Interviewer: The target is the growth inhibitor PemK from Hyphomicrobiales: MKRGDVVIVAAQGEHGKPRPALVVQNDLIDDVDTTLVCLITTSTEISAAFRLAVAPNASNGLVDHSHVMLDKTTMVLRRKCRAVVGRLSDAQMADVDLRLAFVLGLGG

The starting antibody Fv is: VH: QVQLVQSGAEVKKPGSSVKVSCKASGGDEYSRNFSWVRQAPGQGLEYLGYIFPVYDKTRYNQKFKGRVTITADKSTSTAYMELSSLRSEDTAVYYCARIVFDRKTYETFFYWGQGTMVTVSS VL: DVVMTQSPLSLPVTLGQPASISCRSSQSLFLNDGDTYLYWFQQRPGQSPRRLIYKASNRDSGVPDRFSGSGSGTDFTLKISRVEAEDVGVYYCMQGVNAIFTFGQGTKLEIK

Folding the sequences together gives this model.
Amino acid sequence: MKRGDVVIVAAQGEHGKPRPALVVQNDLIDDVDTTLVCLITTSTEISAAFRLAVAPNASNGLVDHSHVMLDKTTMVLRRKCRAVVGRLSDAQMADVDLRLAFVLGLGG
Amino acid sequence: QVQLVQSGAEVKKPGSSVKVSCKASGGDEYSRNFSWVRQAPGQGLEYLGYIFPVYDKTRYNQKFKGRVTITADKSTSTAYMELSSLRSEDTAVYYCARIVFDRKTYETFFYWGQGTMVTVSS
Amino acid sequence: DVVMTQSPLSLPVTLGQPASISCRSSQSLFLNDGDTYLYWFQQRPGQSPRRLIYKASNRDSGVPDRFSGSGSGTDFTLKISRVEAEDVGVYYCMQGVNAIFTFGQGTKLEIK
Repeated sequence: MKRGDVVIVAAQGEHGKPRPALVVQNDLIDDVDTTLVCLITTSTEISAAFRLAVAPNASNGLVDHSHVMLDKTTMVLRRKCRAVVGRLSDAQMADVDLRLAFVLGLGG
Repeated sequence: QVQLVQSGAEVKKPGSSVKVSCKASGGDEYSRNFSWVRQAPGQGLEYLGYIFPVYDKTRYNQKFKGRVTITADKSTSTAYMELSSLRSEDTAVYYCARIVFDRKTYETFFYWGQGTMVTVSS
Repeated sequence: DVVMTQSPLSLPVTLGQPASISCRSSQSLFLNDGDTYLYWFQQRPGQSPRRLIYKASNRDSGVPDRFSGSGSGTDFTLKISRVEAEDVGVYYCMQGVNAIFTFGQGTKLEIK
């Protein structure tokens, strides 16, 4: 499981449904039970700067038009990442990097 | 290495149903979708639909919606395709296939079962 | 639906000569992620299909270098630089820009 992977995460709680998420944790941080992800939603809410639109394709393993919620980074247990279904492209991950830096206030 | 083993050939009468199984072995942390494709004699490949068990989602080609049902049993790594209201034009070889993302190479691989001949005749 | 159209549908070729197969899609297969989602499959007689080319121009592992894919947008070509006897079969292009993939009609390559 590496940065840029699209994974299926069991939601927290007894009634949680599997959800896609984007792994955003630095690959050099590999000696912990957790990883950082951005959840992926099919919601069409207006949220331009903090969300990356992703169309489903053979590489990313998504099944619906989706948005990566870069304003909602969360920690999940690695064992709760049930499958790696695909990955985003390098170009998309460069866009993710810029948006995360903005959301986190990095670089002023 | 992923292997897909399908159930044996079937002969069916018009109006009946057929259920084809596909058991996967090998691979474990990969995406575990099952796709179904058919090929009528002398014809090209036709995509029926897929199931992504890890998502609990199925999707069908609209041409077959209402007649095809795709299910999976996660405990046995087996997918099923059921086609109802069979007609002579449903005579085809039915393939299961898996689209697997390899985490090491970042490549998507297509693995195919051996095919299951379904013959619909009176 | 994305319609995939192949030509020719029948392609007799002399051993050792080049072959070229065209595929056209009804809409662009180039997505905003920077990739082109066009795939080529080979089906040898009596066998299951095998992927040859992914994302328009990349050869799959174990595919001979005499196979090459090219094209962009809506127009794509599969080339075989020198046809060998083992290349007999049907070749399909496939689009991967949505969750339900569609195929071209197929091109039957035969040795004449």

Designer: All structures and binding outcomes here are computed predictions, not measurements.

Interviewer: Numbering sequentially along the heavy chain (HC) and light chain (LC), what does HC Y30R/Y55F do?

Designer: It is predicted to impair binding relative to the start. CDR-H1 gains a positive charge and CDR-H2 loses a hydroxyl. Neither antibody is placed reliably on PemK, so contacts cannot explain the difference.

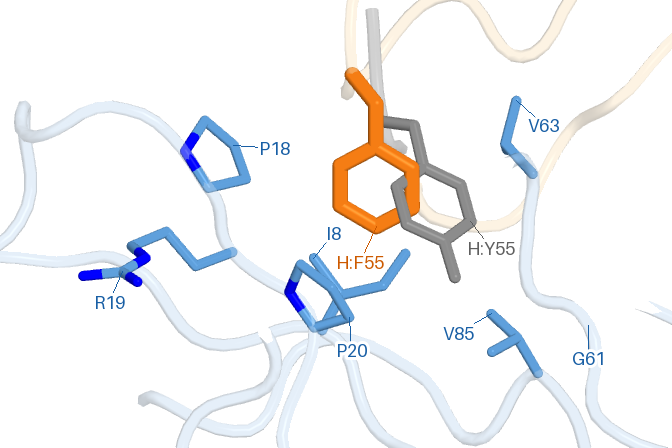
HC Y55F near target Ile8, Pro18 and Pro20, with the old side chain gray, the new one orange and target residues blue. These views use one predicted model apiece and draw its polar contacts as dashes; a bond that most other predictions lack is treated as absent in the text.

Interviewer: What about HC Y55M with LC G96I?

Designer: The modelled interaction gets weaker than the start's. Flexible methionine replaces a CDR-H2 ring, and branched isoleucine replaces a CDR-L3 glycine, but the binding position stays too uncertain to suggest a cause.

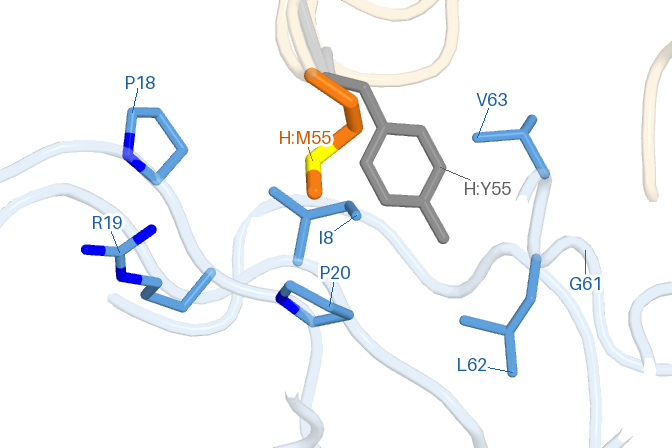
HC Y55M near target Ile8, Pro18, Arg19 and Pro20.

Interviewer: And HC S31W/Y55I?

Designer: That pair is expected to reduce affinity. It adds a bulky ring to CDR-H1 and removes one from CDR-H2, still without dependable contacts to interpret.

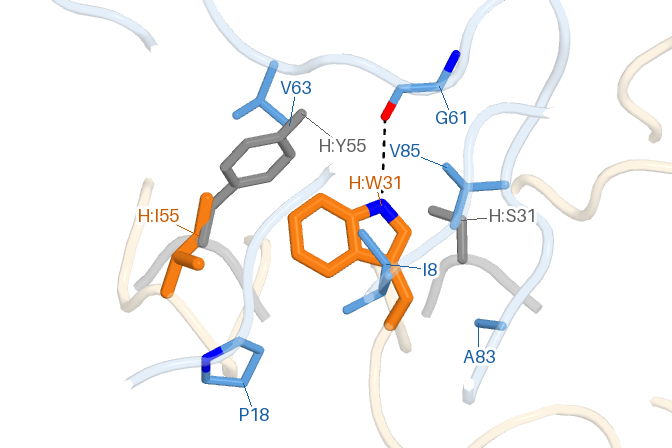
HC S31W/Y55I near target Ile8, Pro18, Ala83 and Val85, with the old binder laid onto the new pose.

Interviewer: How does HC R103M with LC D33H fare?

Designer: It is predicted to impair binding. CDR-H3 gives up a positive charge and CDR-L1 a negative one, and where either loop meets the target remains unresolved.

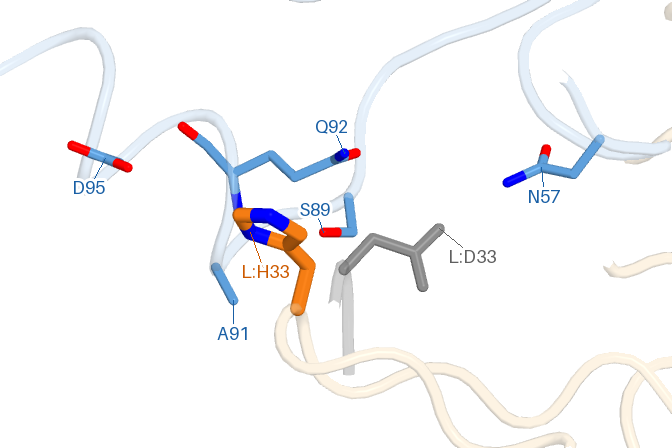
LC D33H near target Ser89, Ala91 and Gln92.

Interviewer: What happens with HC D56S/Y106F?

Designer: The modelled interaction weakens. Removing a CDR-H2 charge and a CDR-H3 hydroxyl yields no trustworthy placement, so the reason is unclear. The start remains the current lead.

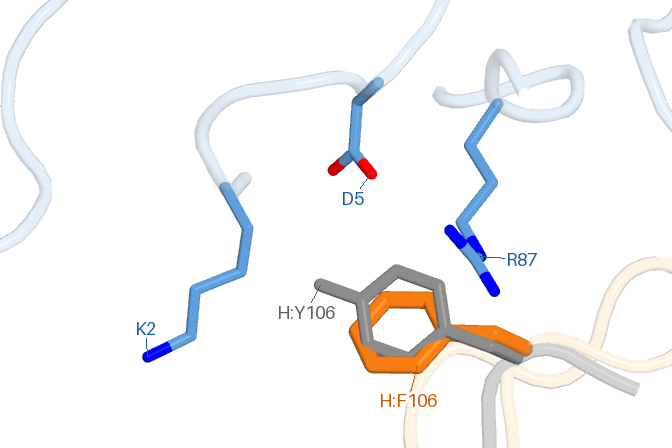
HC Y106F near target Lys2, Asp5 and Arg87.

Interviewer: And HC Y55M with LC V97L?

Designer: This design is predicted to improve binding and becomes the current lead. Unlike the start, it settles into a credible position. HC Met55 lies against target Ile8, Pro18, Arg19 and Pro20, a largely nonpolar patch that a pliable hydrophobic chain plausibly suits. LC Leu97, in CDR-L3, only grazes target Pro56. The same methionine fared worse alongside LC G96I, so its partner matters, and neither change earns sole credit.

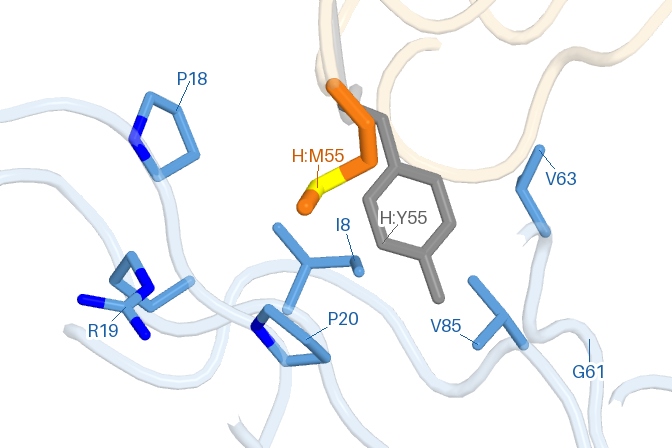
HC Y55M among target Ile8, Pro18, Arg19 and Pro20.

Interviewer: From there, what does HC R59Q with LC G96Y do?

Designer: It is expected to reduce affinity sharply, and the placement becomes unreliable. In the current lead, HC Arg59 of CDR-H2 rests on target Val63 and forms a salt bridge with target Asp64, which neutral glutamine cannot reproduce. LC Gly96 shares a backbone hydrogen bond with target Ala58, a close approach that tyrosine might crowd. Either change could be responsible.

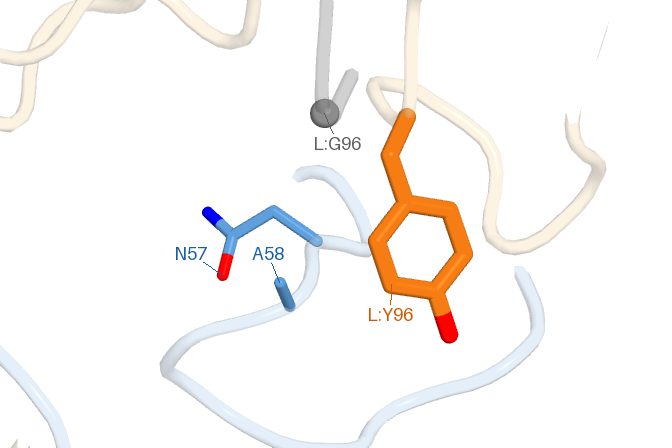
LC G96Y beside target Asn57 and Ala58.

Interviewer: What about HC S31I with LC N98T?

Designer: The modelled interaction gets much weaker, leaving no clear binding position. HC Ser31 had only brushed target Ala83, Val84 and Val85, while the backbone of LC Asn98 in CDR-L3 was hydrogen-bonded to that of target Pro56. Both replacements branch close to the backbone and might distort their loops.

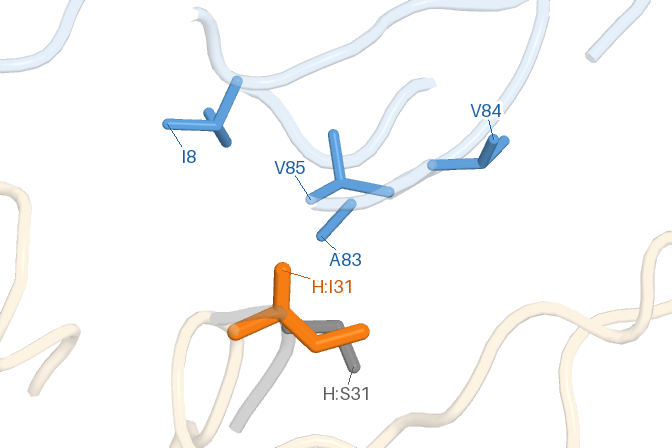
HC S31I near target Ala83, Val84 and Val85.

Interviewer: And HC S31N with LC Y37R?

Designer: These changes are predicted to impair binding severely. LC Tyr37 of CDR-L1 both lies against target Asn57 and hydrogen-bonds to it, whereas the variant has no reliable contacts. Arginine can donate hydrogen bonds but may fit less well than the flat ring. The larger residue at HC 31 could also contribute.

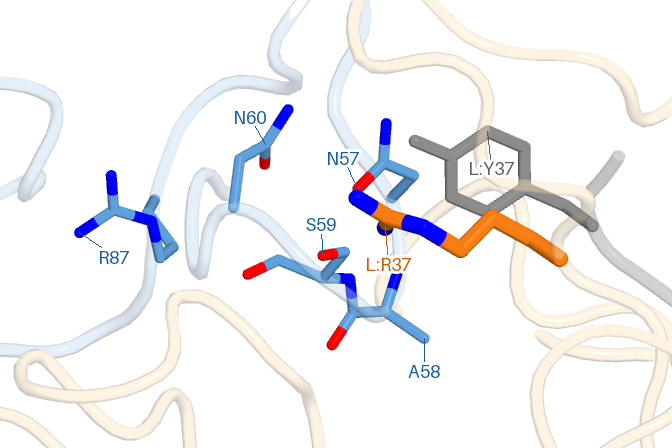
LC Y37R near target Asn57, Ala58 and Ser59, with the variant laid onto the earlier design's pose.

Interviewer: How does HC S31L/Y106P compare?

Designer: Expected affinity falls steeply, and the complex is again poorly defined. The HC Tyr106 ring had rested against target Lys2 and Arg87. Proline removes it and constrains the CDR-H3 backbone, while leucine adds bulk at HC 31. Every design enlarging HC Ser31 has fared worse, though always with a second change.

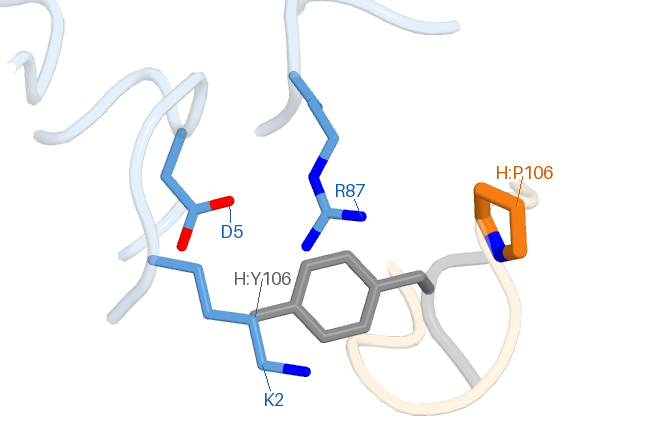
HC Y106P near target Lys2, Asp5 and Arg87.

Interviewer: What comes of HC Y106G with LC A99T?

Designer: The modelled interaction gets stronger, and both changes join the current lead. HC Gly106 loses the contact with target Lys2 and only skims Arg87, so the tyrosine ring appears dispensable. In CDR-L3, LC Thr99 keeps alanine's contact with target Val63 and also reaches target Pro56. The gain could come from that added packing, a more flexible CDR-H3, or both.

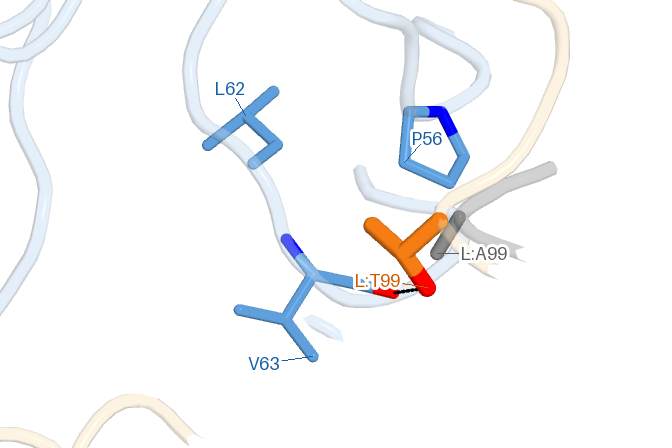
LC A99T near target Pro56, Leu62 and Val63.

Interviewer: And HC Y30D/F101S?

Designer: That is expected to reduce affinity greatly, with no dependable placement remaining. HC Tyr30 had covered target Ile8, Ala10, Pro18 and Arg82, and HC Phe101 of CDR-H3 had lain along the target strand from Val84 to Arg87. Swapping both rings for small polar groups probably sacrifices much buried surface.

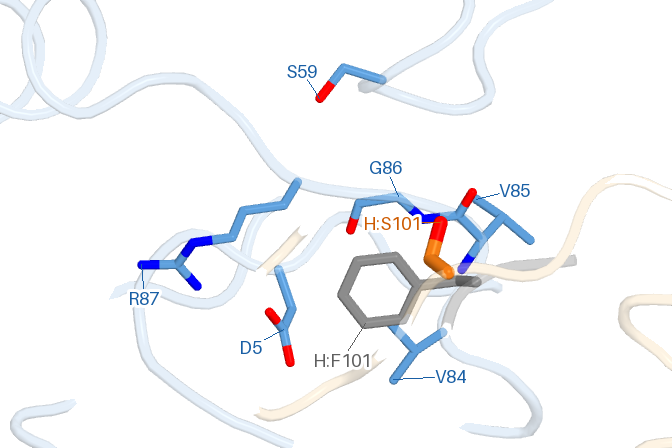
HC F101S near target Val84, Val85, Gly86 and Arg87.

Interviewer: What about HC Y30D/E107D?

Designer: It is predicted to improve binding greatly and becomes the current lead. HC Asp30 retains only tyrosine's contact with target Arg82. Their opposite charges may help, although no salt bridge is modelled. In CDR-H3, the shorter HC Asp107 keeps glutamate's hydrogen bond to target Ser59 and now also nestles against it. LC Tyr39 gains a hydrogen bond to that serine, while LC Thr99 loses its packing against target Val63.

A closer fit around target Ser59 may explain the gain, but neither change is isolated. Since HC Y30D is tolerated here, HC F101S is the likelier cause of the previous loss.

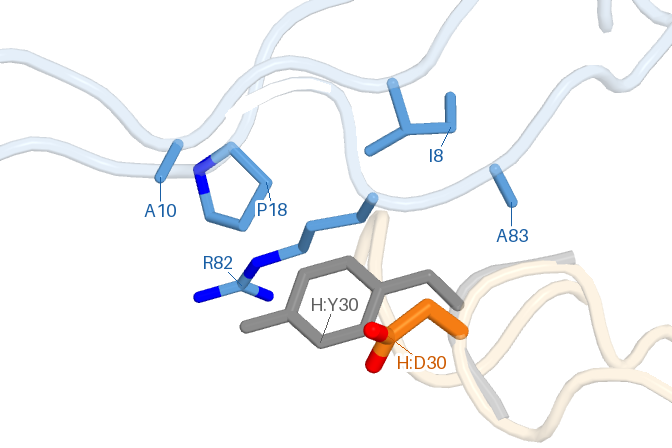
HC Y30D near target Ile8, Ala10, Pro18 and Arg82.

Interviewer: What does LC D33S/K55H do?

Designer: The modelled interaction becomes far weaker. LC Ser33 preserves aspartate's backbone hydrogen bond to target Ser89 and its contact with Gln92, but no longer fits snugly against Ser89. In CDR-L2, LC His55 hydrogen-bonds to target Ser59, which lysine scarcely reached. These local shifts hardly explain so large a drop. Farther away, HC Arg103 loses its contact with target Lys2 and its salt bridge to target Asp5, which may outweigh its escape from the like charge of target Arg87.

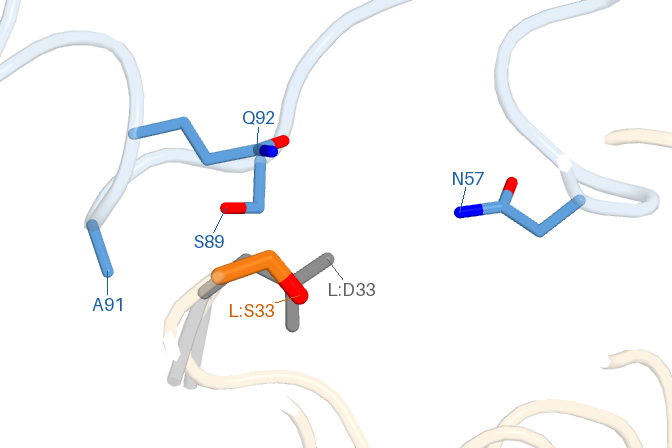
LC D33S near target Ser89, Ala91 and Gln92.

Interviewer: And HC F52K/G106L?

Designer: A large reduction in affinity is expected. HC Phe52 of CDR-H2 sits against target Ile8, Val63 and Val85. Lysine keeps only Val63 of these and adds a hydrogen bond to the backbone of target Gly61, probably poor compensation for bringing a charge onto a hydrophobic patch. Its neighbours shift too: HC Val54 trades target Pro18 for Ile8, HC Met55 trades target Pro20 for Val63, and HC Arg59 comes off Val63. HC Leu106 meets target Arg87 more fully than glycine does, but its effect cannot be separated.

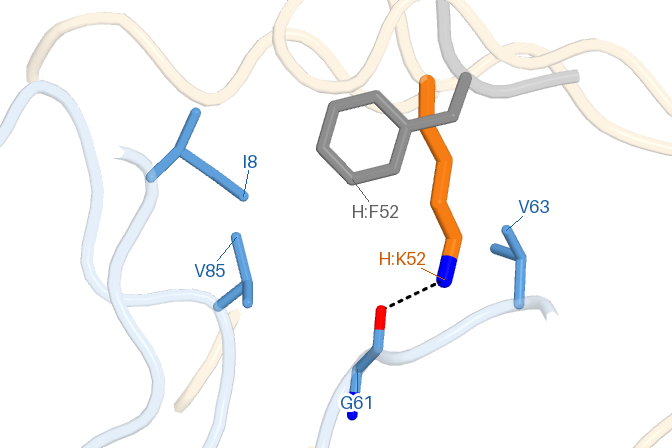
HC F52K near target Ile8, Gly61, Val63 and Val85.

Interviewer: Which design is best overall?

Designer: The one carrying HC Y30D/Y55M/Y106G/E107D and LC V97L/A99T. Its predicted binding is far better than the start's, with moderate confidence in the interface. Its sequence is: VH: QVQLVQSGAEVKKPGSSVKVSCKASGGDEDSRNFSWVRQAPGQGLEYLGYIFPVMDKTRYNQKFKGRVTITADKSTSTAYMELSSLRSEDTAVYYCARIVFDRKTGDTFFYWGQGTMVTVSS VL: DVVMTQSPLSLPVTLGQPASISCRSSQSLFLNDGDTYLYWFQQRPGQSPRRLIYKASNRDSGVPDRFSGSGSGTDFTLKISRVEAEDVGVYYCMQGLNTIFTFGQGTKLEIK

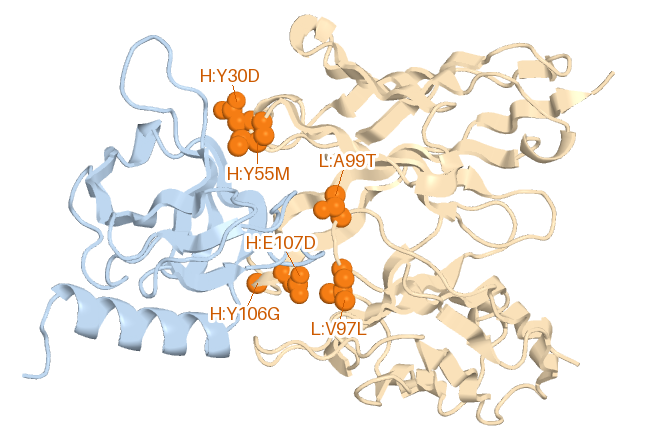
The whole final complex, with the target pale blue, the binder pale orange and side chains that differ from the start as orange spheres.

Interviewer: What does this target want from a binder?

Designer: The predictions favor a hydrophobic centre: HC Phe52 against target Ile8, Val63 and Val85, flexible HC Met55 against target Pro18 to Pro20, and aromatic HC Phe101 along target Val84 to Arg87. Around it they favor positive charges, with HC Lys57 and Arg59 pairing with target Asp64, and HC Arg103 with target Asp5.

The target loop from Pro56 to Ser59 appears to want close hydrogen bonding, supplied by the backbones of LC Gly96 and Asn98, by LC Tyr37 and Tyr39, and by the short acidic HC Asp107. The best design also keeps LC Asp33 beside target Ser89 and Gln92, and has LC Thr99 bonded to the backbone of target Val63. Aromatic rings seem unnecessary at HC 30 and 106.

Because the changes come in pairs, advice on single positions is inference. The predictions argue against polar replacements for HC Phe52 or Phe101, removing the salt-bridging arginines, adding bulk at HC 31 or LC 96, and putting proline at HC 106.